Designing a minibinder for a Chromobacterium DUF2628 domain-containing protein

Target sequence: MVILGGSMHSWKLYSVNGKSIVALKEGMNWFAFFFGGAWAFFHRLYWQGAVGVLLAILLNGFLEFHPFLGLVLGLLVSSIYGFYANVWRGKSLLKKGYVNDQTLRAKSSRDAIVEYKRIVEGLSIGRGF

Starting binder sequence: LLIYLAKKLKKKGSPKSFVYLFRIFFFEIQAHLAPYFIEEAAEEYEYAEEEDEDDFYGRTKIFYLYLIIEYILLVTPVIRELQ

The predicted pose of the binder on its target:
């Protein structure tokens, strides 16, 4: 689902030997924005997840004393998670041995992966393997 | 339930009521997006050729448990405020 942008997005393609392919959107990850620490734990980003959950607990309690400031701080944390989510995922993939092969424009991660496979298969046919 | 609580909060009109109204709105967006997030993650998992579907299913259950806990933590103070 494309929540914002309405059309094409830039996707960084990460792969390992052309078999395992992950596409990460450049820019805001709206799922990470709305789900924060839960999103991070889901993607096995344990440090970011733990920090996100701790911040959520602290801000929930903080709202009792400073409701408006707590709301603003909560939105700021959500924005940080949304904006940096795919940077954190990218670094995690690089540690696993993925290579950032190229960047493609597409409407979704599925379309980006399909186009990447078409490009890679075209190159493989040219090599004669 | 959340729509009922939102109407009661709007009628009360206090500064804390506005904060709770926004949190209800944010949670409703989260609840609407949750199945789309899981569906997108499932497609990503398929292309990444990750071998452990049981791990994906377990993470999905924990993710929804997280949302249920967040719901309870949201509703409890709202009910206290309206009493």
């Amino acid at each position: 689902m494309v929540i914002l942008g309405g059309s094409m997005h830039s996707w960084k393609l990460y792969s390992v030997n052309g078999k395992s392919i992950v596409a990460l959107k450049e820019g805001m990850n709206w799922f990470a924005f709305f789900f924060g620490g839960a999103w991070a734990f889901f993607h096995r980003l344990y440090w970011q997840g733990a920090v996100g959950v701790l911040l959520a607990i602290l801000l929930n309690g903080f709202l009792e004393f400073h409701p408006f400031l707590g709301l603003v701080l909560g939105l700021l944390v959500s924005s940080i998670y949304g904006f940096y989510a795919n940077v954190w995922r990218g670094k995690s993939l690089l540690k696993k041995g993925y290579v950032n092969d190229q960047t493609l424009r597409a409407k979704s991660s599925r379309d980006a992966i399909v186009e990447y496979k078409r490009i890679v298969e075209g190159l493989s046919i040219g090599r004669g393997f | 339930l959340l729509i009922y609580l939102a109407k009661k909060l709007k009628k009360k009109g206090s500064p804390k009521s506005f904060v709770y109204l926004f949190r209800i709105f944010f949670f409703e967006i989260q609840a609407h997006l949750a199945p789309y997030f899981i569906e997108e993650a499932a497609e990503e998992y398929e292309y990444a050729e990750e071998e452990d579907e049981d791990d994906f299913y377990g993470r999905t259950k924990i993710f929804y448990l997280y949302l249920i806990i967040e719901y309870i933590l949201l509703v409890t103070p709202v009910i206290r405020e309206l009493q």

All structures and binding effects described here are computed predictions, and none has been measured.

1. Q: In the binder's second helix, V19 rests on target P67, while R23 hydrogen-bonds to target N60 and touches L63. What does V19A/R23K do? A: The predicted effect is positive, and this candidate replaces the starting design as the running best. A19 meets target L63, P67 and L71, and K23 keeps the N60 bond. The smaller alanine may let the helix settle closer, though neither mutation is tested alone.

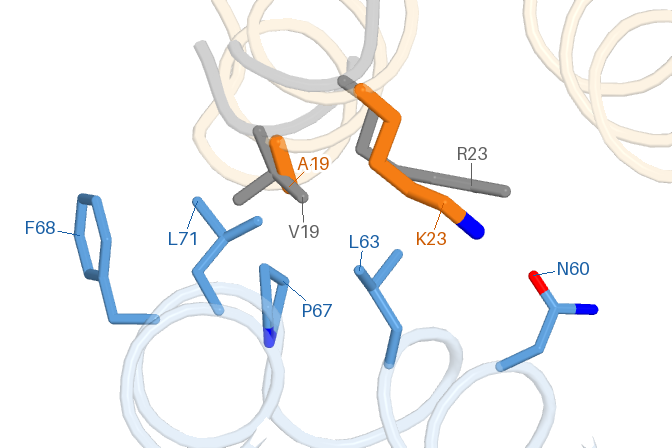
V19A/R23K near target N60, L63, P67 and L71, with old side chains in gray, new ones in orange and target residues in blue. Only one of the repeated predictions is pictured each time, with dashes for its possible hydrogen bonds; the description keeps to bonds found in a majority of the models.

2. Q: Binder Y36 lies against target F31, and Y66, in the third helix, against target A38. How does Y36D/Y66F fare? A: The predicted effect is neutral, so the running best stands. D36 still touches F31, and F66 adds target F41 and V53. Contacts lost elsewhere, with target L71 and H43, may offset that gain.

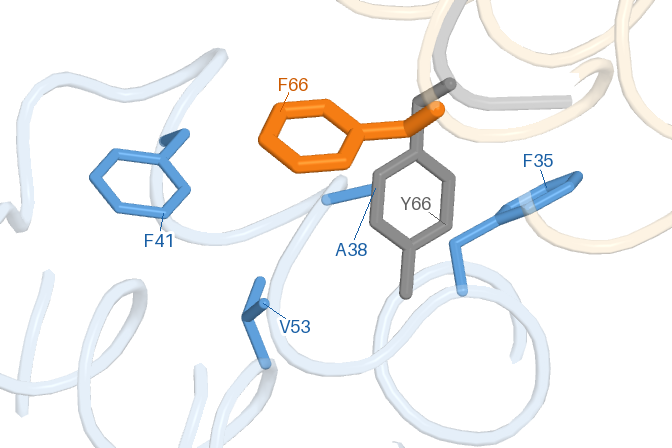
Y66F with target F35, A38, F41 and V53.

3. Q: Binder Q30 packs against target F34 and F35 and hydrogen-bonds to the F34 backbone. What happens with Q30A? A: The predicted effect is negative, and the mutation is dropped. A30 touches only F35. Glutamine probably suits this spot because it both covers the aromatic rings and satisfies a backbone polar group.

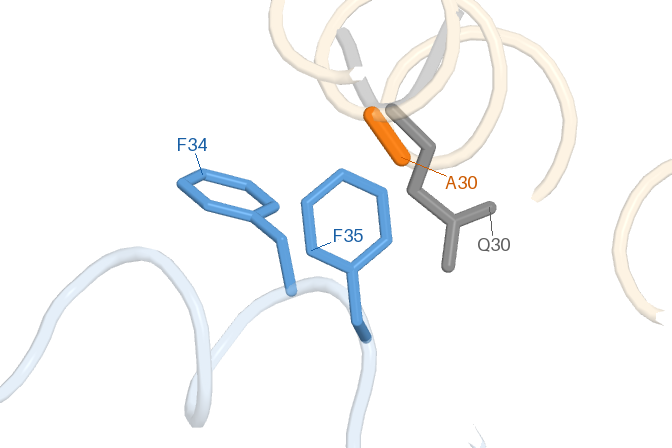
Q30A beside target F34 and F35.

4. Q: Binder F37 nestles among target F31, F35, W39, F42 and H43. Binder Y47 touches target I113 and shares a backbone hydrogen bond with I21. What about F37D/Y47N? A: The predicted effect is strongly negative, and the pair is discarded. No reliable bound arrangement emerges, so new contacts cannot be read. Burying a charge in an aromatic pocket is a plausible cause, but losing the Y47 ring may also matter.

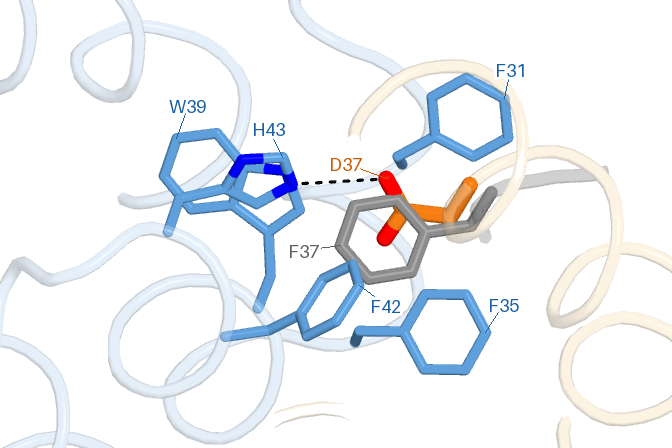
F37D with target F31, F35, W39, F42 and H43.

5. Q: Binder F22 covers target L71 and L75, and K23 bonds to target N60. How does F22M/K23F compare? A: Its predicted effect is negative, leaving the running best in place. M22 retains only L71, and F23 trades the N60 bond for contact with target L63. Binder Y20 also loses a hydrogen bond to target E64. Either lost polar pairing or reduced packing could be responsible.

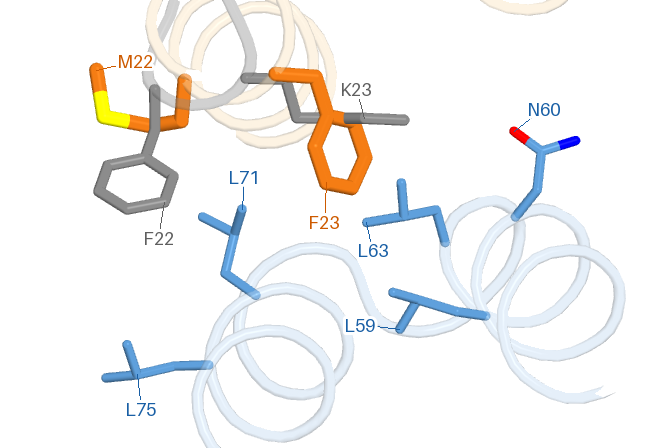
F22M/K23F near target N60, L63, L71 and L75.

6. Q: Binder Y36 touches target F31, and binder L67, in the third helix, touches target F35. What does Y36I/L67I change? A: The predicted effect is neutral, and neither mutation is kept. Both contacts survive, and I36 also reaches target I3. With aspartate tolerated earlier, position 36 seems undemanding.

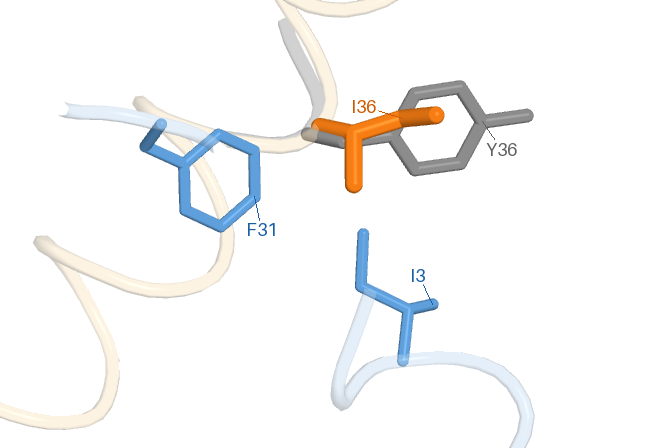
Y36I beside target I3 and F31.

7. Q: Binder E43 forms a salt bridge with target R110, and binder T60 only grazes target F42. What follows from E43V/T60V? A: A positive predicted effect makes this the running best. V43 packs against R110, and V60 against F42. Replacing threonine's hydroxyl with a methyl plausibly suits the aromatic ring, and arginine's long chain offers nonpolar surface too. The two contributions cannot be separated.

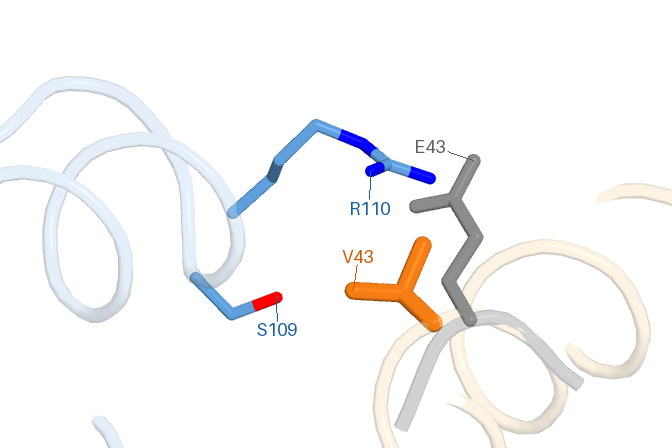
E43V next to target S109 and R110.

8. Q: Binder Q30 still contacts target F35 and bonds to the backbone of F34. What does Q30A do in this updated background? A: Again the predicted effect is negative, and glutamine stays. A30 keeps only F35, and new contacts elsewhere do not compensate. The repeat strengthens the inference that the interaction with F34 matters.

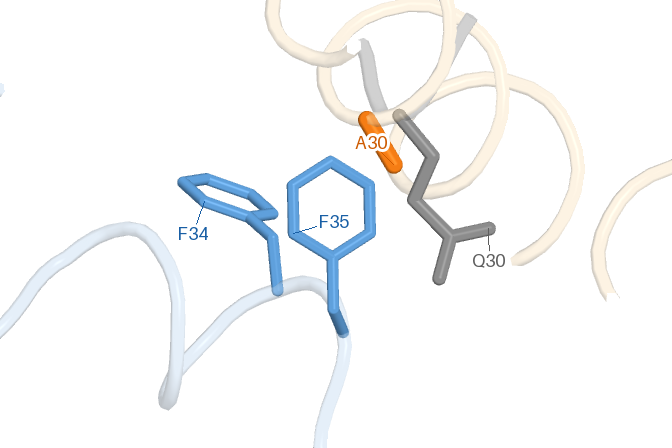
Q30A with target F34 and F35.

9. Q: Binder I68, in the third helix, has no consistent contact with the target. What is the effect of I68E? A: The predicted effect is positive, and E68 joins the running best. It makes no lasting contact either, although binder F18 now touches target L71. The contacts do not clearly explain the gain.

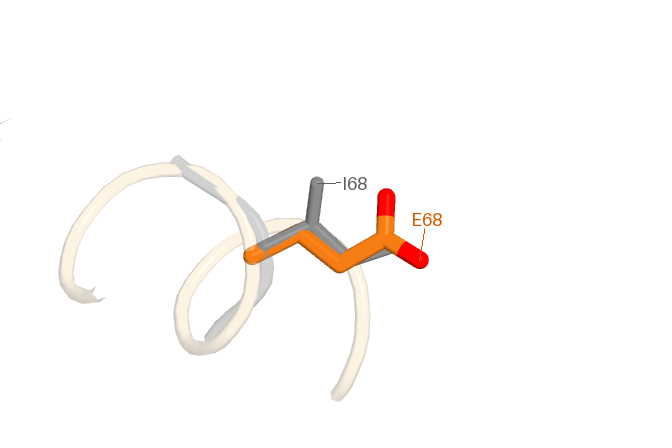
I68E, with no target residue near enough to draw.

10. Q: Binder F37 fills the pocket of target F31, F35, W39, F42 and H43, while binder F63 lies on target F35 and A38. How does F37Y/F63M fare? A: The pair has a negative predicted effect and is set aside. Y37 hydrogen-bonds to H43 but loses F35, and M63 adds F42 to its contacts. The hydroxyl may displace the ring, or flexible methionine may fit less well than phenylalanine.

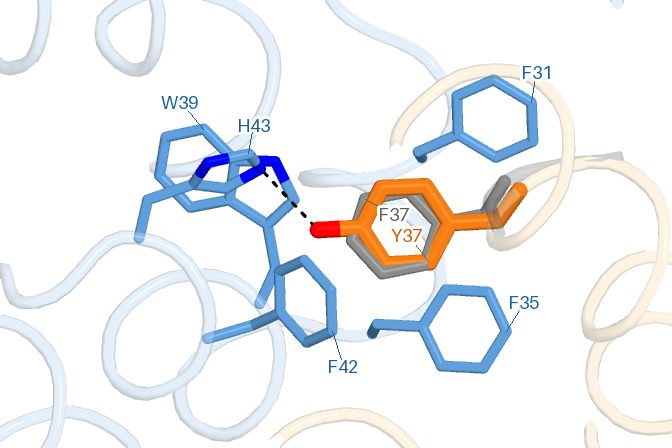
F37Y among target F31, F35, W39, F42 and H43.

11. Q: Binder F22 spans target L71 and L75. What happens with F22V? A: The predicted effect is neutral, so F22 remains. V22 touches only L71, as methionine did. The L75 contact thus looks dispensable, which casts suspicion on K23F in candidate 5 without proving the case.

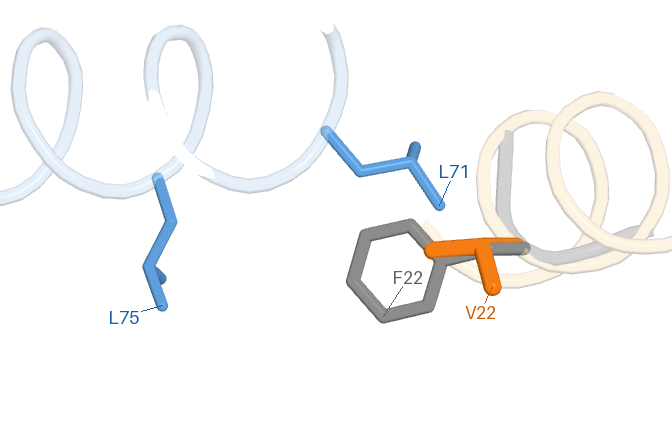
F22V near target L71 and L75.

12. Q: Binder P77, in the third helix, just brushes target E64. What does P77V do? A: With a neutral predicted effect, it is not adopted. Valine is equally marginal to E64. Removing a proline can steady a helix, but no benefit shows here.

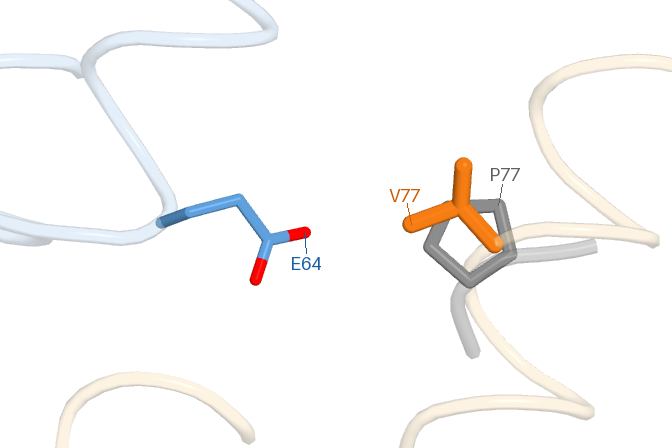
P77V near target E64.

13. Q: Binder H32 has no regular target partner, and binder A48, in a loop, skims target S20, I21, V22 and Y98. What about H32V/A48F? A: The predicted effect is strongly negative, and both are dropped. V32 also lacks a partner, while F48 presses on S20, V22 and Y98, and binder E44 loses its contact with target V22. The ring may crowd the target's strand, or valine, a poor helix former, may unsettle the binder.

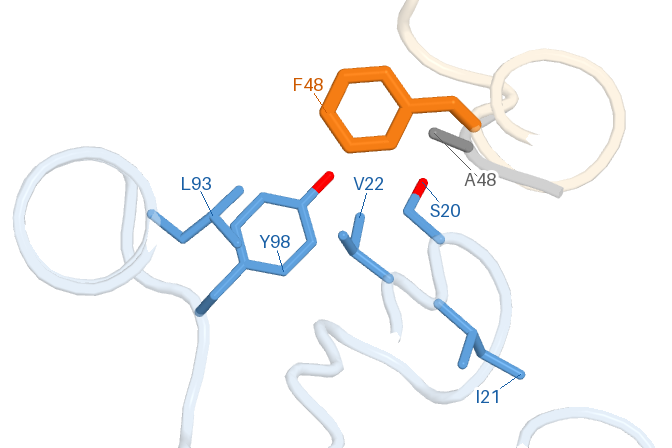
A48F with target S20, I21, V22 and Y98.

14. Q: Binder E40 touches target M1 and F31, and binder F56, in the third helix, sits on target F42. How does E40L/F56S compare? A: Strongly negative is the predicted effect, so the running best holds. L40 keeps only F31, S56 falls out of contact, and binder E46 and Y47 lose their polar links to target R110. Uncovering F42 is a likely cost, though E40L may share the blame.

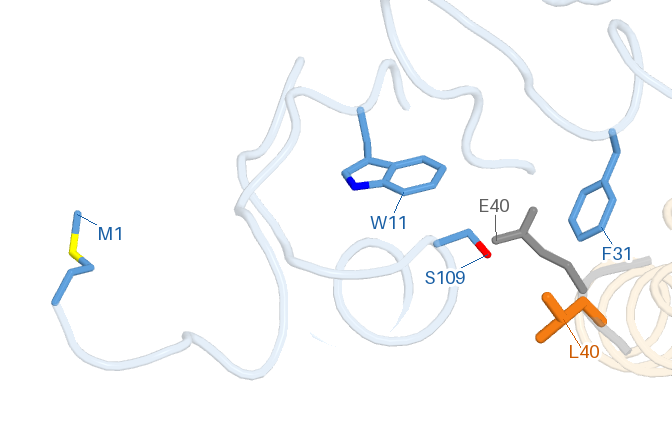
E40L near target M1, W11, F31 and S109.

15. Q: Binder R80, near the end of the third helix, makes no sustained target contact. What does R80H change? A: The predicted effect is neutral, and arginine is retained. H80 is similarly unengaged, which probably explains the indifference.

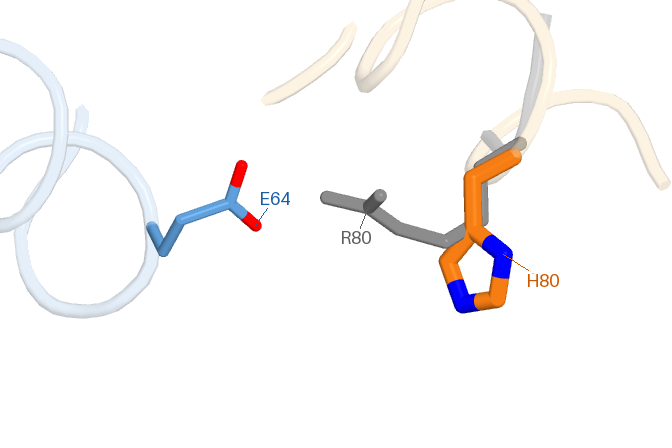
R80H near target E64.

16. Q: Binder L33 lies against target F34 and F35, and binder V43 against target R110. What follows from L33I/V43D? A: The predicted effect is negative, and the pair is left behind. I33 adds target F31, and D43 forms a salt bridge with R110. As in candidate 7, the design with valine at 43 does better than the one with an acid, but branched isoleucine could also strain the helix.

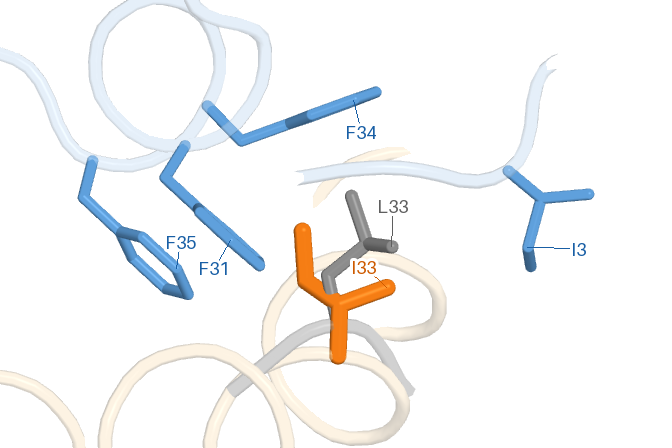
L33I with target I3, F31, F34 and F35.

17. Q: Binder E44 touches target V22 and forms a salt bridge with R89, while binder L67 rests on target F35. What does E44K/L67F do? A: Its predicted effect is strongly negative, and it is rejected. K44 places a positive charge beside R89, and F67 keeps the F35 contact. Turning attraction into repulsion is the likeliest reason, although the bulkier F67 may contribute.

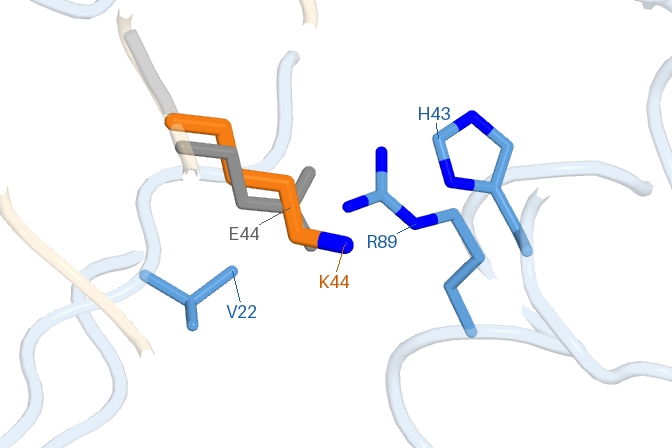
E44K with target V22, H43 and R89.

18. Q: Binder K16, in the second helix, touches target P67 and forms a salt bridge with E64. Binder Y66 contacts target A38 and V53. How does K16L/Y66F fare? A: The predicted effect is positive, and both enter the running best. L16 packs against target L63, E64 and P67, F66 adds target F41, and the backbone of binder L73 bonds to target N60. Nonpolar packing may outweigh the lost salt bridge. Y66F also appeared in neutral candidate 2, but with a different partner, so credit stays shared.

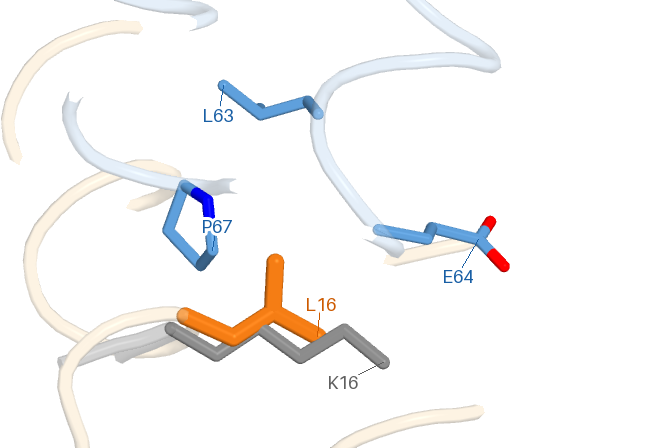
K16L beside target L63, E64 and P67.

The best design overall is candidate 18, carrying K16L/V19A/R23K/E43V/T60V/Y66F/I68E. Its modelled interface is confident, and its predicted effect relative to the start is strongly positive.

Final binder sequence: LLIYLAKKLKKKGSPLSFAYLFKIFFFEIQAHLAPYFIEEAAVEYEYAEEEDEDDFYGRVKIFYLFLEIEYILLVTPVIRELQ

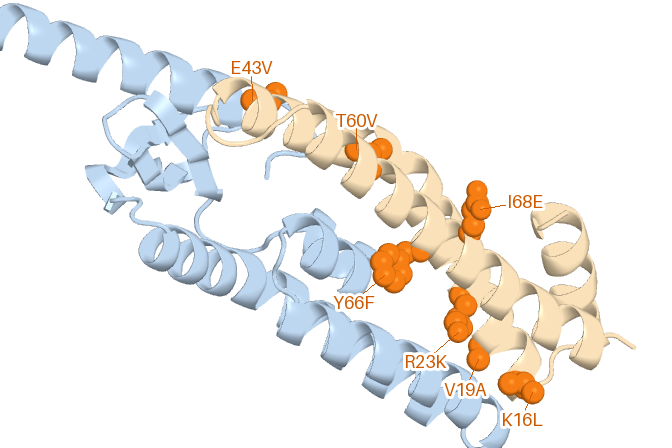
The final complex, with the target in pale blue, the binder in pale orange and side chains that differ from the start as orange spheres.

What does this target want from a binder? The predictions favor nonpolar cover for the target's aromatic patch around F31, F34, F35, W39, F41 and F42. Binder F37, F56 and F63 supply rings, supported by L33, V60, F66 and L67. Near target L63 and P67, the favored design has leucine at binder position 16 and a small alanine at 19.

The predictions also favor a few well-placed polar groups: binder Q30 for the target F34 backbone, K23 for target N60, and E44 for target R89. Beside target R110, valine at binder position 43 is preferred to an acid. Binder E68 helps for unclear reasons, while positions 22, 36, 77 and 80 tolerate some change.

They argue against shortening binder Q30, putting a charge or hydroxyl at 37, shrinking 56, adding bulk at 48 or making 44 positive. Of these warnings, only the one for Q30 rests on a mutation tested alone; the rest are inferred from pairs.